Mutating an antibody Fv against archaeal Gar1

The target was the H/ACA RNA-protein complex protein Gar1 from a Candidatus Methanomethylophilaceae archaeon.

Target sequence: MDYLGEVETITHDGKIIVRAVTTPDVNNTVFDSLEHKIGTVKRVFGPVDSPYVTVLPTTKADLNGYLNKKTYFKGENRNGKDKGRRGRN

Starting Fv, numbered sequentially along each chain: VH: QVQLRESGPGLVKPSQTLSLTCTVSGDSVSNEDYGWNWIRQRPGRGLEWIGYIFYEGIIRYNPSLRSRIAISLETAKNQLSLRLSSVSAADTAIYYCARLRYDEIDYYYYEYFDFWGQGTLVTVSS VL: DIQMTQSPSSLSASVGDRVTITCRASHNISNYLNWYQQKPGKAPKLLIYAASRLHSGVPSRFSGSGSRTDFTLTISSLQPEDFAAYYCQQSYGVPFTFGQGTRLEIK

Predicted complex (target, then binder):
């Protein structure tokens, strides 16, 4: 699992926003530091060097408990491919 | 189709707070696809980004101004606002609001200012 | 902060000329570079994004090229309505920053 970033905010409609250090793919699974699934990537936006990632949580209960928590994701093994991230140069 | 229009006082005294409003038509400030920005252009100088807000609650400010800025959305009025505290003559500028749009191209995300307001001149003077 | 330096700061040209304006970034910004046109008394207007992609409704005489730190805006055959100021802007990092501008004047 790769480090994604820290949860910066919870939206009014129950989405998790992560301030990320890398760019995941849409639909990648996002985990907490204990490897529990917390949701899936819906969208990536914002500056290339500090992108924001919208995560659709698996449950809408207790979302504020994720604030400031570290998150992780499983990336696909894509040899030689760049995708929507700073590392593409 | 999309239009942005700045409004506020043209003259502000030093040490006071500058307050501006941007009214959006043809789109909603609660549209999560866009960022809502303030940008200024000081006399004889280029453009300076002040900050943005997304409806999701993401706010970023230019570090050079961060301690003095507040940007917010008033969704009921479809408005973006700027407050800049403790102004001086150095804050005299034309202030623009602008919409930040993104496009995904070949798995890369690109952002740009696709619509701007007409700008409003704010003069800071005794 | 990523500094953007434009060259030249002003330029005189005639209708029909090919015009080139350059922009240099202090950091590698890949292709996260936009170009804007600003006519007197008006707000800036987007011309090009992602270094080379023409915004909808912009005439094809405008083109952009470059990557990393060195970028170019080209007008292939200058028209009377192209006399304006031009700004590059990086979207790689916060704060977003603009070049100091290039004024294009009629000769």

All structures and binding effects below came from computational prediction, with nothing measured at the bench.

1. VL Y92K replaced a CDR-L3 tyrosine that lay against target Val48 and Asp49 and made backbone hydrogen bonds with both. The bottom line was poorer predicted binding. No reliable pose emerged. Lysine keeps the backbone groups and could pair with an aspartate, so the missing ring was the likelier problem.

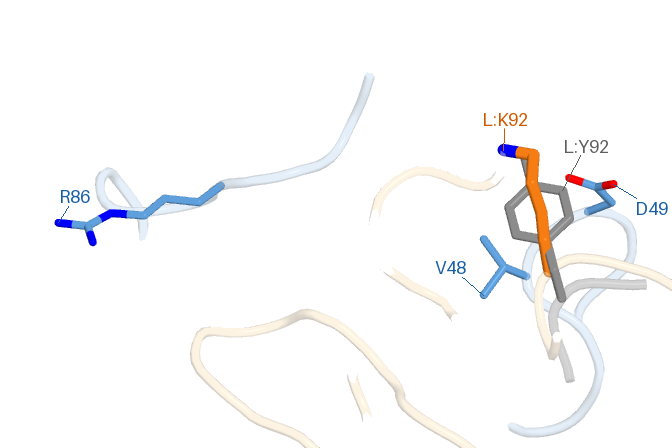
VL Y92K near target Val48, Asp49 and Arg86, with the old side chain gray, the new one orange and target residues blue. Dashes in these pictures mark polar contacts in a single prediction; some don't hold up in repeat predictions, and the text doesn't count them.

2. VH R60H and Y109F came together. Arg60, in CDR-H2, hydrogen-bonded to target Ser50 and Tyr52 near the like-charged Arg19, while Tyr109, in CDR-H3, rested on target Val44. On this prediction, the pair would weaken binding. The complex was too uncertain to read, and either histidine's shorter reach or the lost hydroxyl could have been responsible.

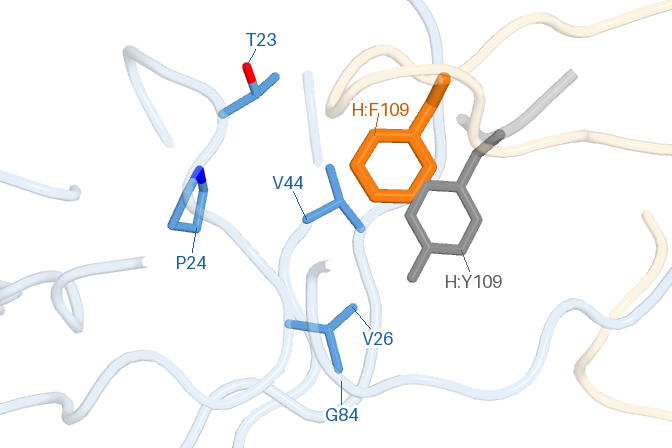
VH Y109F with target Thr23, Val26 and Val44.

3. VH Y108E changed a CDR-H3 ring that sat against target Asp82 and Gly84. What followed for modelled binding was essentially no net effect, and the mutation was not kept. Glutamate only grazed target Arg85, suggesting that the ring's contacts with this probably flexible tail were worth little.

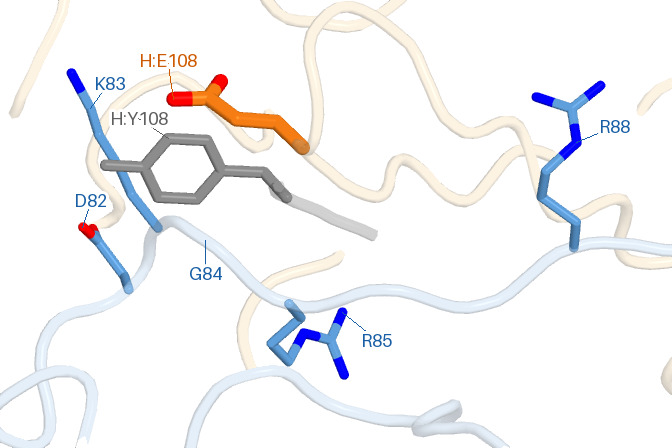
VH Y108E with target Asp82, Gly84 and Arg85.

4. VH Y52L was paired with VL Y92Q. VH Tyr52, in CDR-H2, only brushed target Pro47 and Tyr52, while VL Tyr92 held target Val48 and Asp49. The prediction was a poorer binder than the working design, still the starting Fv. No pose was dependable. Losing the VL ring fitted variant 1, though the VH mutation may have contributed.

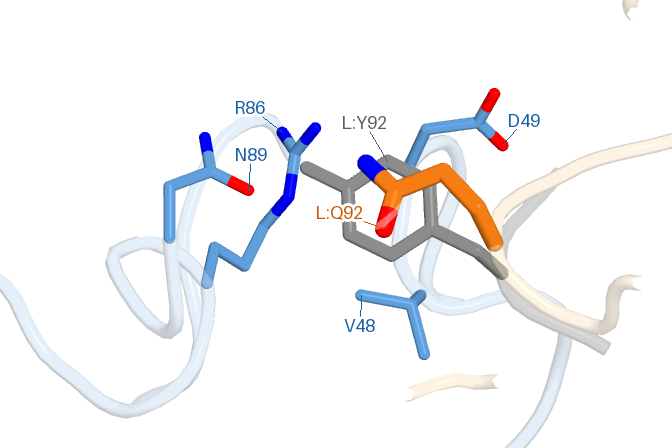
VL Y92Q with target Val48 and Asp49.

5. VH Y109K replaced the ring resting on target Val44. The variant was predicted to be less able to bind, and its placement was uncertain. A flexible, charged side chain was probably a poor substitute for tyrosine against a nonpolar strand residue.

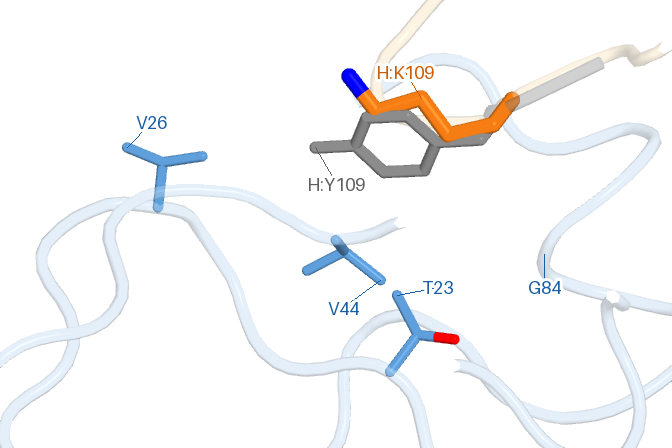
VH Y109K with target Thr23, Val26 and Val44.

6. VH I58L altered a CDR-H2 side chain nestled against target Ile17, Phe45 and Tyr52. With it swapped in, the Fv ended up a stronger predicted binder and became the working design. Leucine kept those contacts and reached target Glu8 and Thr9, while VH Arg60 gained contact with target Pro47 and the Ser50 backbone. Branching one carbon farther out probably suited this hydrophobic patch better.

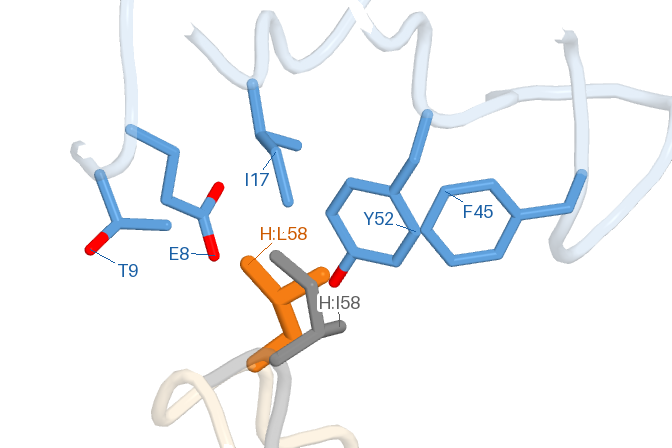
VH I58L with target Glu8, Thr9, Ile17, Phe45 and Tyr52.

7. VH L58R and E111R replaced that leucine and a CDR-H3 glutamate that hydrogen-bonded to the target Gly46 backbone. The bottom line was much poorer predicted binding, with no trustworthy pose. Charge on the hydrophobic patch and a bulky cation beside Gly46 were both plausible causes, but they could not be separated.

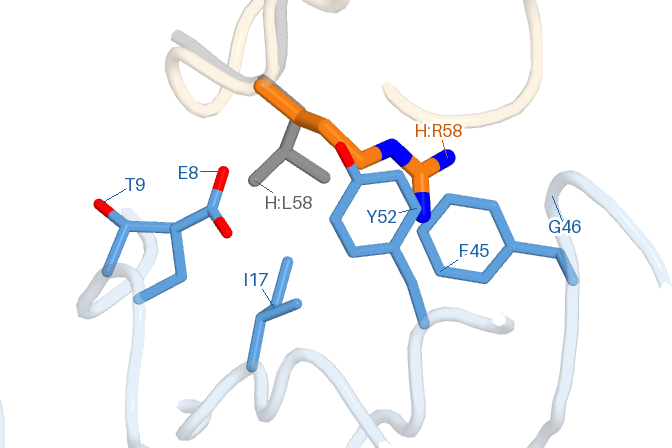
VH L58R, laid onto the earlier design's pose, with target Ile17, Phe45 and Tyr52.

8. VL G93R added a long side chain in CDR-L3, where glycine had scarcely touched target Pro47 and Asp49. On this prediction, binding would be weaker. Yet the arginine lay against Asp49 and formed a salt bridge with it, so the contacts did not explain the result. Its bulk may have cost more than the charge pair returned.

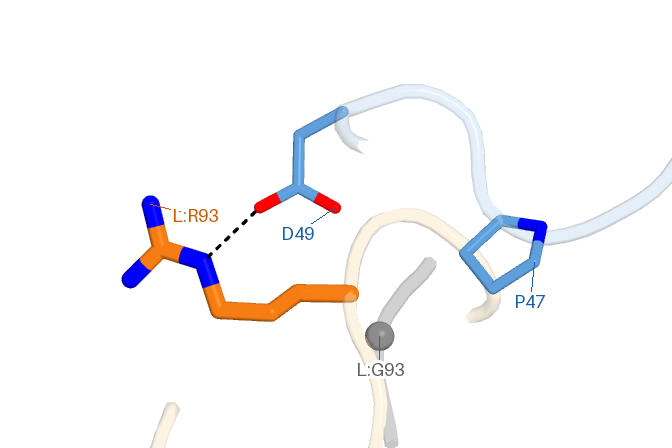
VL G93R with target Pro47 and Asp49.

9. VL G93S changed the same glycine beside target Pro47 and Asp49. What followed was an enhancement of computed binding, and the mutation joined the working design. Serine hydrogen-bonded to Asp49, although VH Leu58 lost touch with target Thr9. Taken with the arginine result, this suggested that a small donor suited the spot better than a large cation.

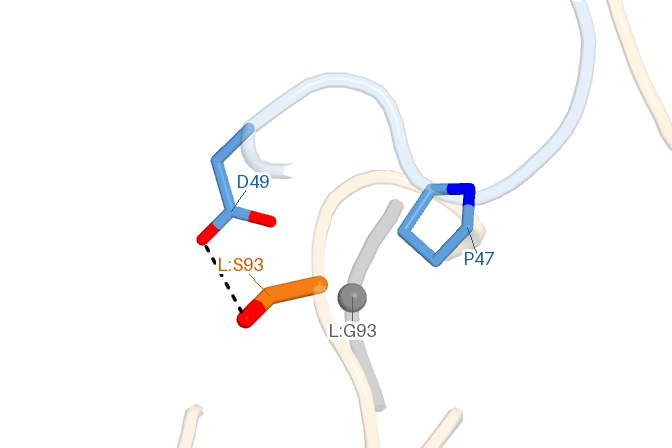
VL G93S with target Pro47 and Asp49.

10. VH R60N shortened an arginine that by now lay against target Arg19, Pro47 and Tyr52 and hydrogen-bonded to Ser50 and Tyr52. The prediction was a far poorer binder than the working design. Asparagine made only a hydrogen bond to Arg19. VH Tyr55 gained one to target His12, but VH Asp33 and Tyr102 lost contacts with target Arg43. Arginine's reach apparently outweighed any repulsion from Arg19.

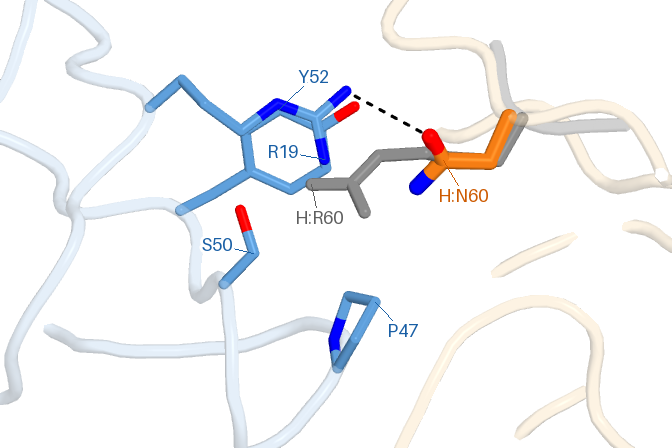
VH R60N with target Arg19, Pro47, Ser50 and Tyr52.

11. VH R60L and VL V94Q replaced that same arginine and a CDR-L3 valine resting on target Pro47. The variant was predicted to be much less able to bind, and no convincing pose was found. Leucine could not supply arginine's side-chain hydrogen bonds, which fitted variant 10, but the valine's contribution remained unknown.

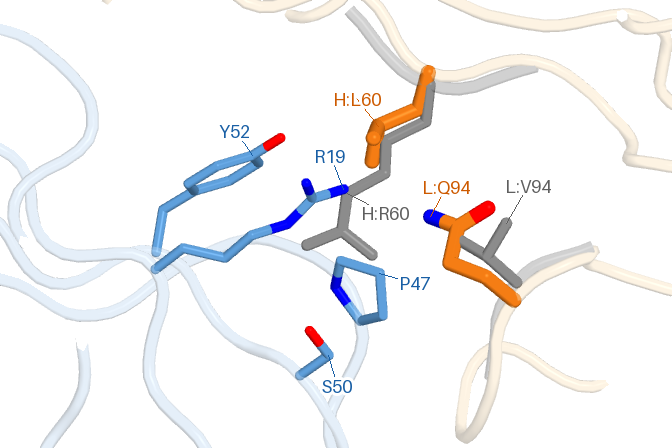
VH R60L and VL V94Q, laid onto the earlier design's pose, with target Arg19, Pro47, Ser50 and Tyr52.

12. VH E104Y and E111Q changed two CDR-H3 glutamates. Glu104 hardly reached target Val26, while Glu111 touched target Gly46 and hydrogen-bonded to its backbone. With both swapped in, the Fv ended up a stronger predicted binder, and both were carried forward. Tyr104 hydrogen-bonded to target Arg43 and the Val44 backbone, and Gln111 kept the Gly46 bond. VH Tyr102 shifted from Arg43 to Gly46, and VH Asp33 traded its Arg43 salt bridge for a backbone hydrogen bond. Closer engagement of this strand probably helped, though neither mutation could be credited from this variant alone.

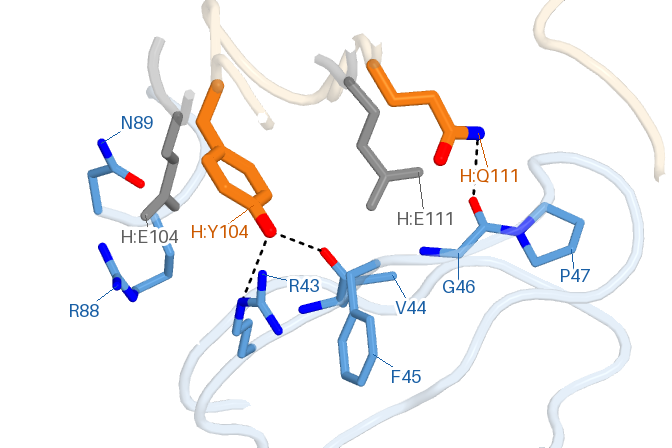
VH E104Y and E111Q with target Arg43, Val44 and Gly46.

13. VH Y109H replaced a tyrosine that now covered target Val44, Phe45, Gly46 and Val48 and hydrogen-bonded to the Gly46 and Pro47 backbone. The bottom line was poorer modelled binding. Histidine kept only the Val44 contact, and despite some gains elsewhere, VH Tyr102 lost its bond to target Gly46 and VH Tyr104 its bond to Arg43. Like phenylalanine and lysine, histidine lacked the large ring tipped with a hydroxyl that this site seemed to need.

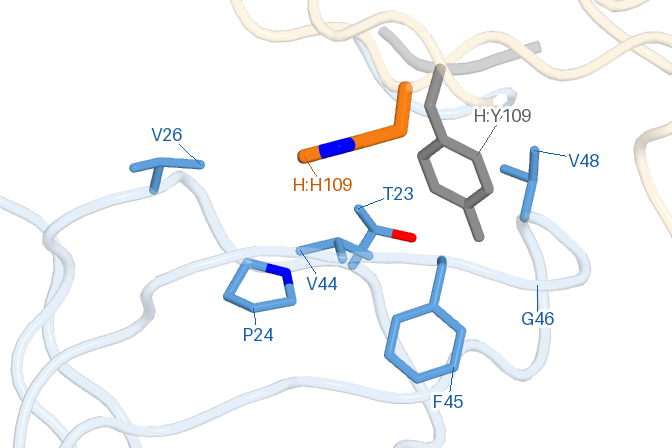
VH Y109H with target Val44, Phe45, Gly46 and Val48.

14. VH L58I and Y104E restored two starting residues. Leu58 had sat on target Ile17, Phe45 and Tyr52, and Tyr104 had bonded to target Arg43 and Val44. On this prediction, the pair would make binding far weaker. Isoleucine touched the same three residues, but glutamate found no lasting partner, and VH Tyr109 lost target Phe45. Both reversions probably cost something, which a new salt bridge from VH Glu32 to target Lys42 did not offset.

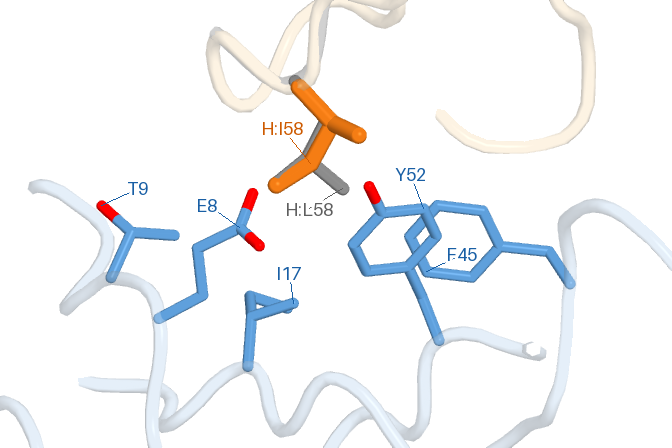
VH L58I with target Ile17, Phe45 and Tyr52.

15. VH Y104V alone removed the tyrosine bonded to target Arg43 and the Val44 backbone. What followed was an impairment of predicted binding. Valine made no steady contact, the pose shifted, and VH Asp33 lost its backbone bond to Arg43. This isolated Tyr104 as a contributor, probably because it placed a hydrogen-bonding group where neither valine nor glutamate did.

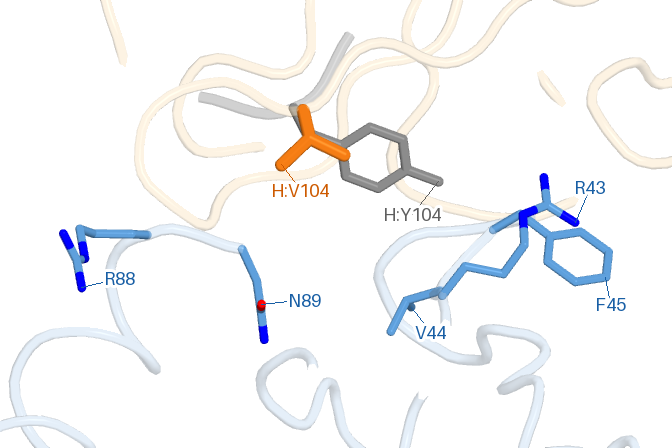
VH Y104V with target Arg43, Val44 and Phe45.

The best design was variant 12, carrying VH I58L, E104Y and E111Q plus VL G93S. It was predicted to bind far better than the starting Fv, with a confidently modelled interface.

Final sequence: VH: QVQLRESGPGLVKPSQTLSLTCTVSGDSVSNEDYGWNWIRQRPGRGLEWIGYIFYEGLIRYNPSLRSRIAISLETAKNQLSLRLSSVSAADTAIYYCARLRYDYIDYYYYQYFDFWGQGTLVTVSS VL: DIQMTQSPSSLSASVGDRVTITCRASHNISNYLNWYQQKPGKAPKLLIYAASRLHSGVPSRFSGSGSRTDFTLTISSLQPEDFAAYYCQQSYSVPFTFGQGTRLEIK

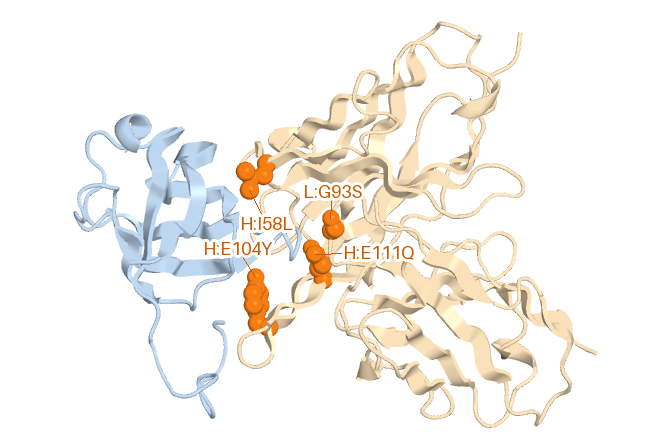
The final complex, with the target pale blue, the binder pale orange and side chains that differ from the start as orange spheres.

Overall, the predictions favored a binder that followed the target strand and loop from Arg43 to Asp49, pairing hydrophobic contact with hydrogen bonds, many of them to backbone. That meant tyrosines at VH 104, VH 109 and VL 92, and a small hydroxyl at VL 93 for target Asp49. Glutamine fitted at VH 111, though its separate benefit was untested. The target's Ile17, Phe45 and Tyr52 patch favored leucine at VH 58, and VH 60 favored its long arginine despite target Arg19 nearby. VH 108 tolerated glutamate. The predictions argued against replacing those three tyrosines, shortening VH Arg60, or adding lysine or arginine at the interface positions tried, even where a salt bridge formed.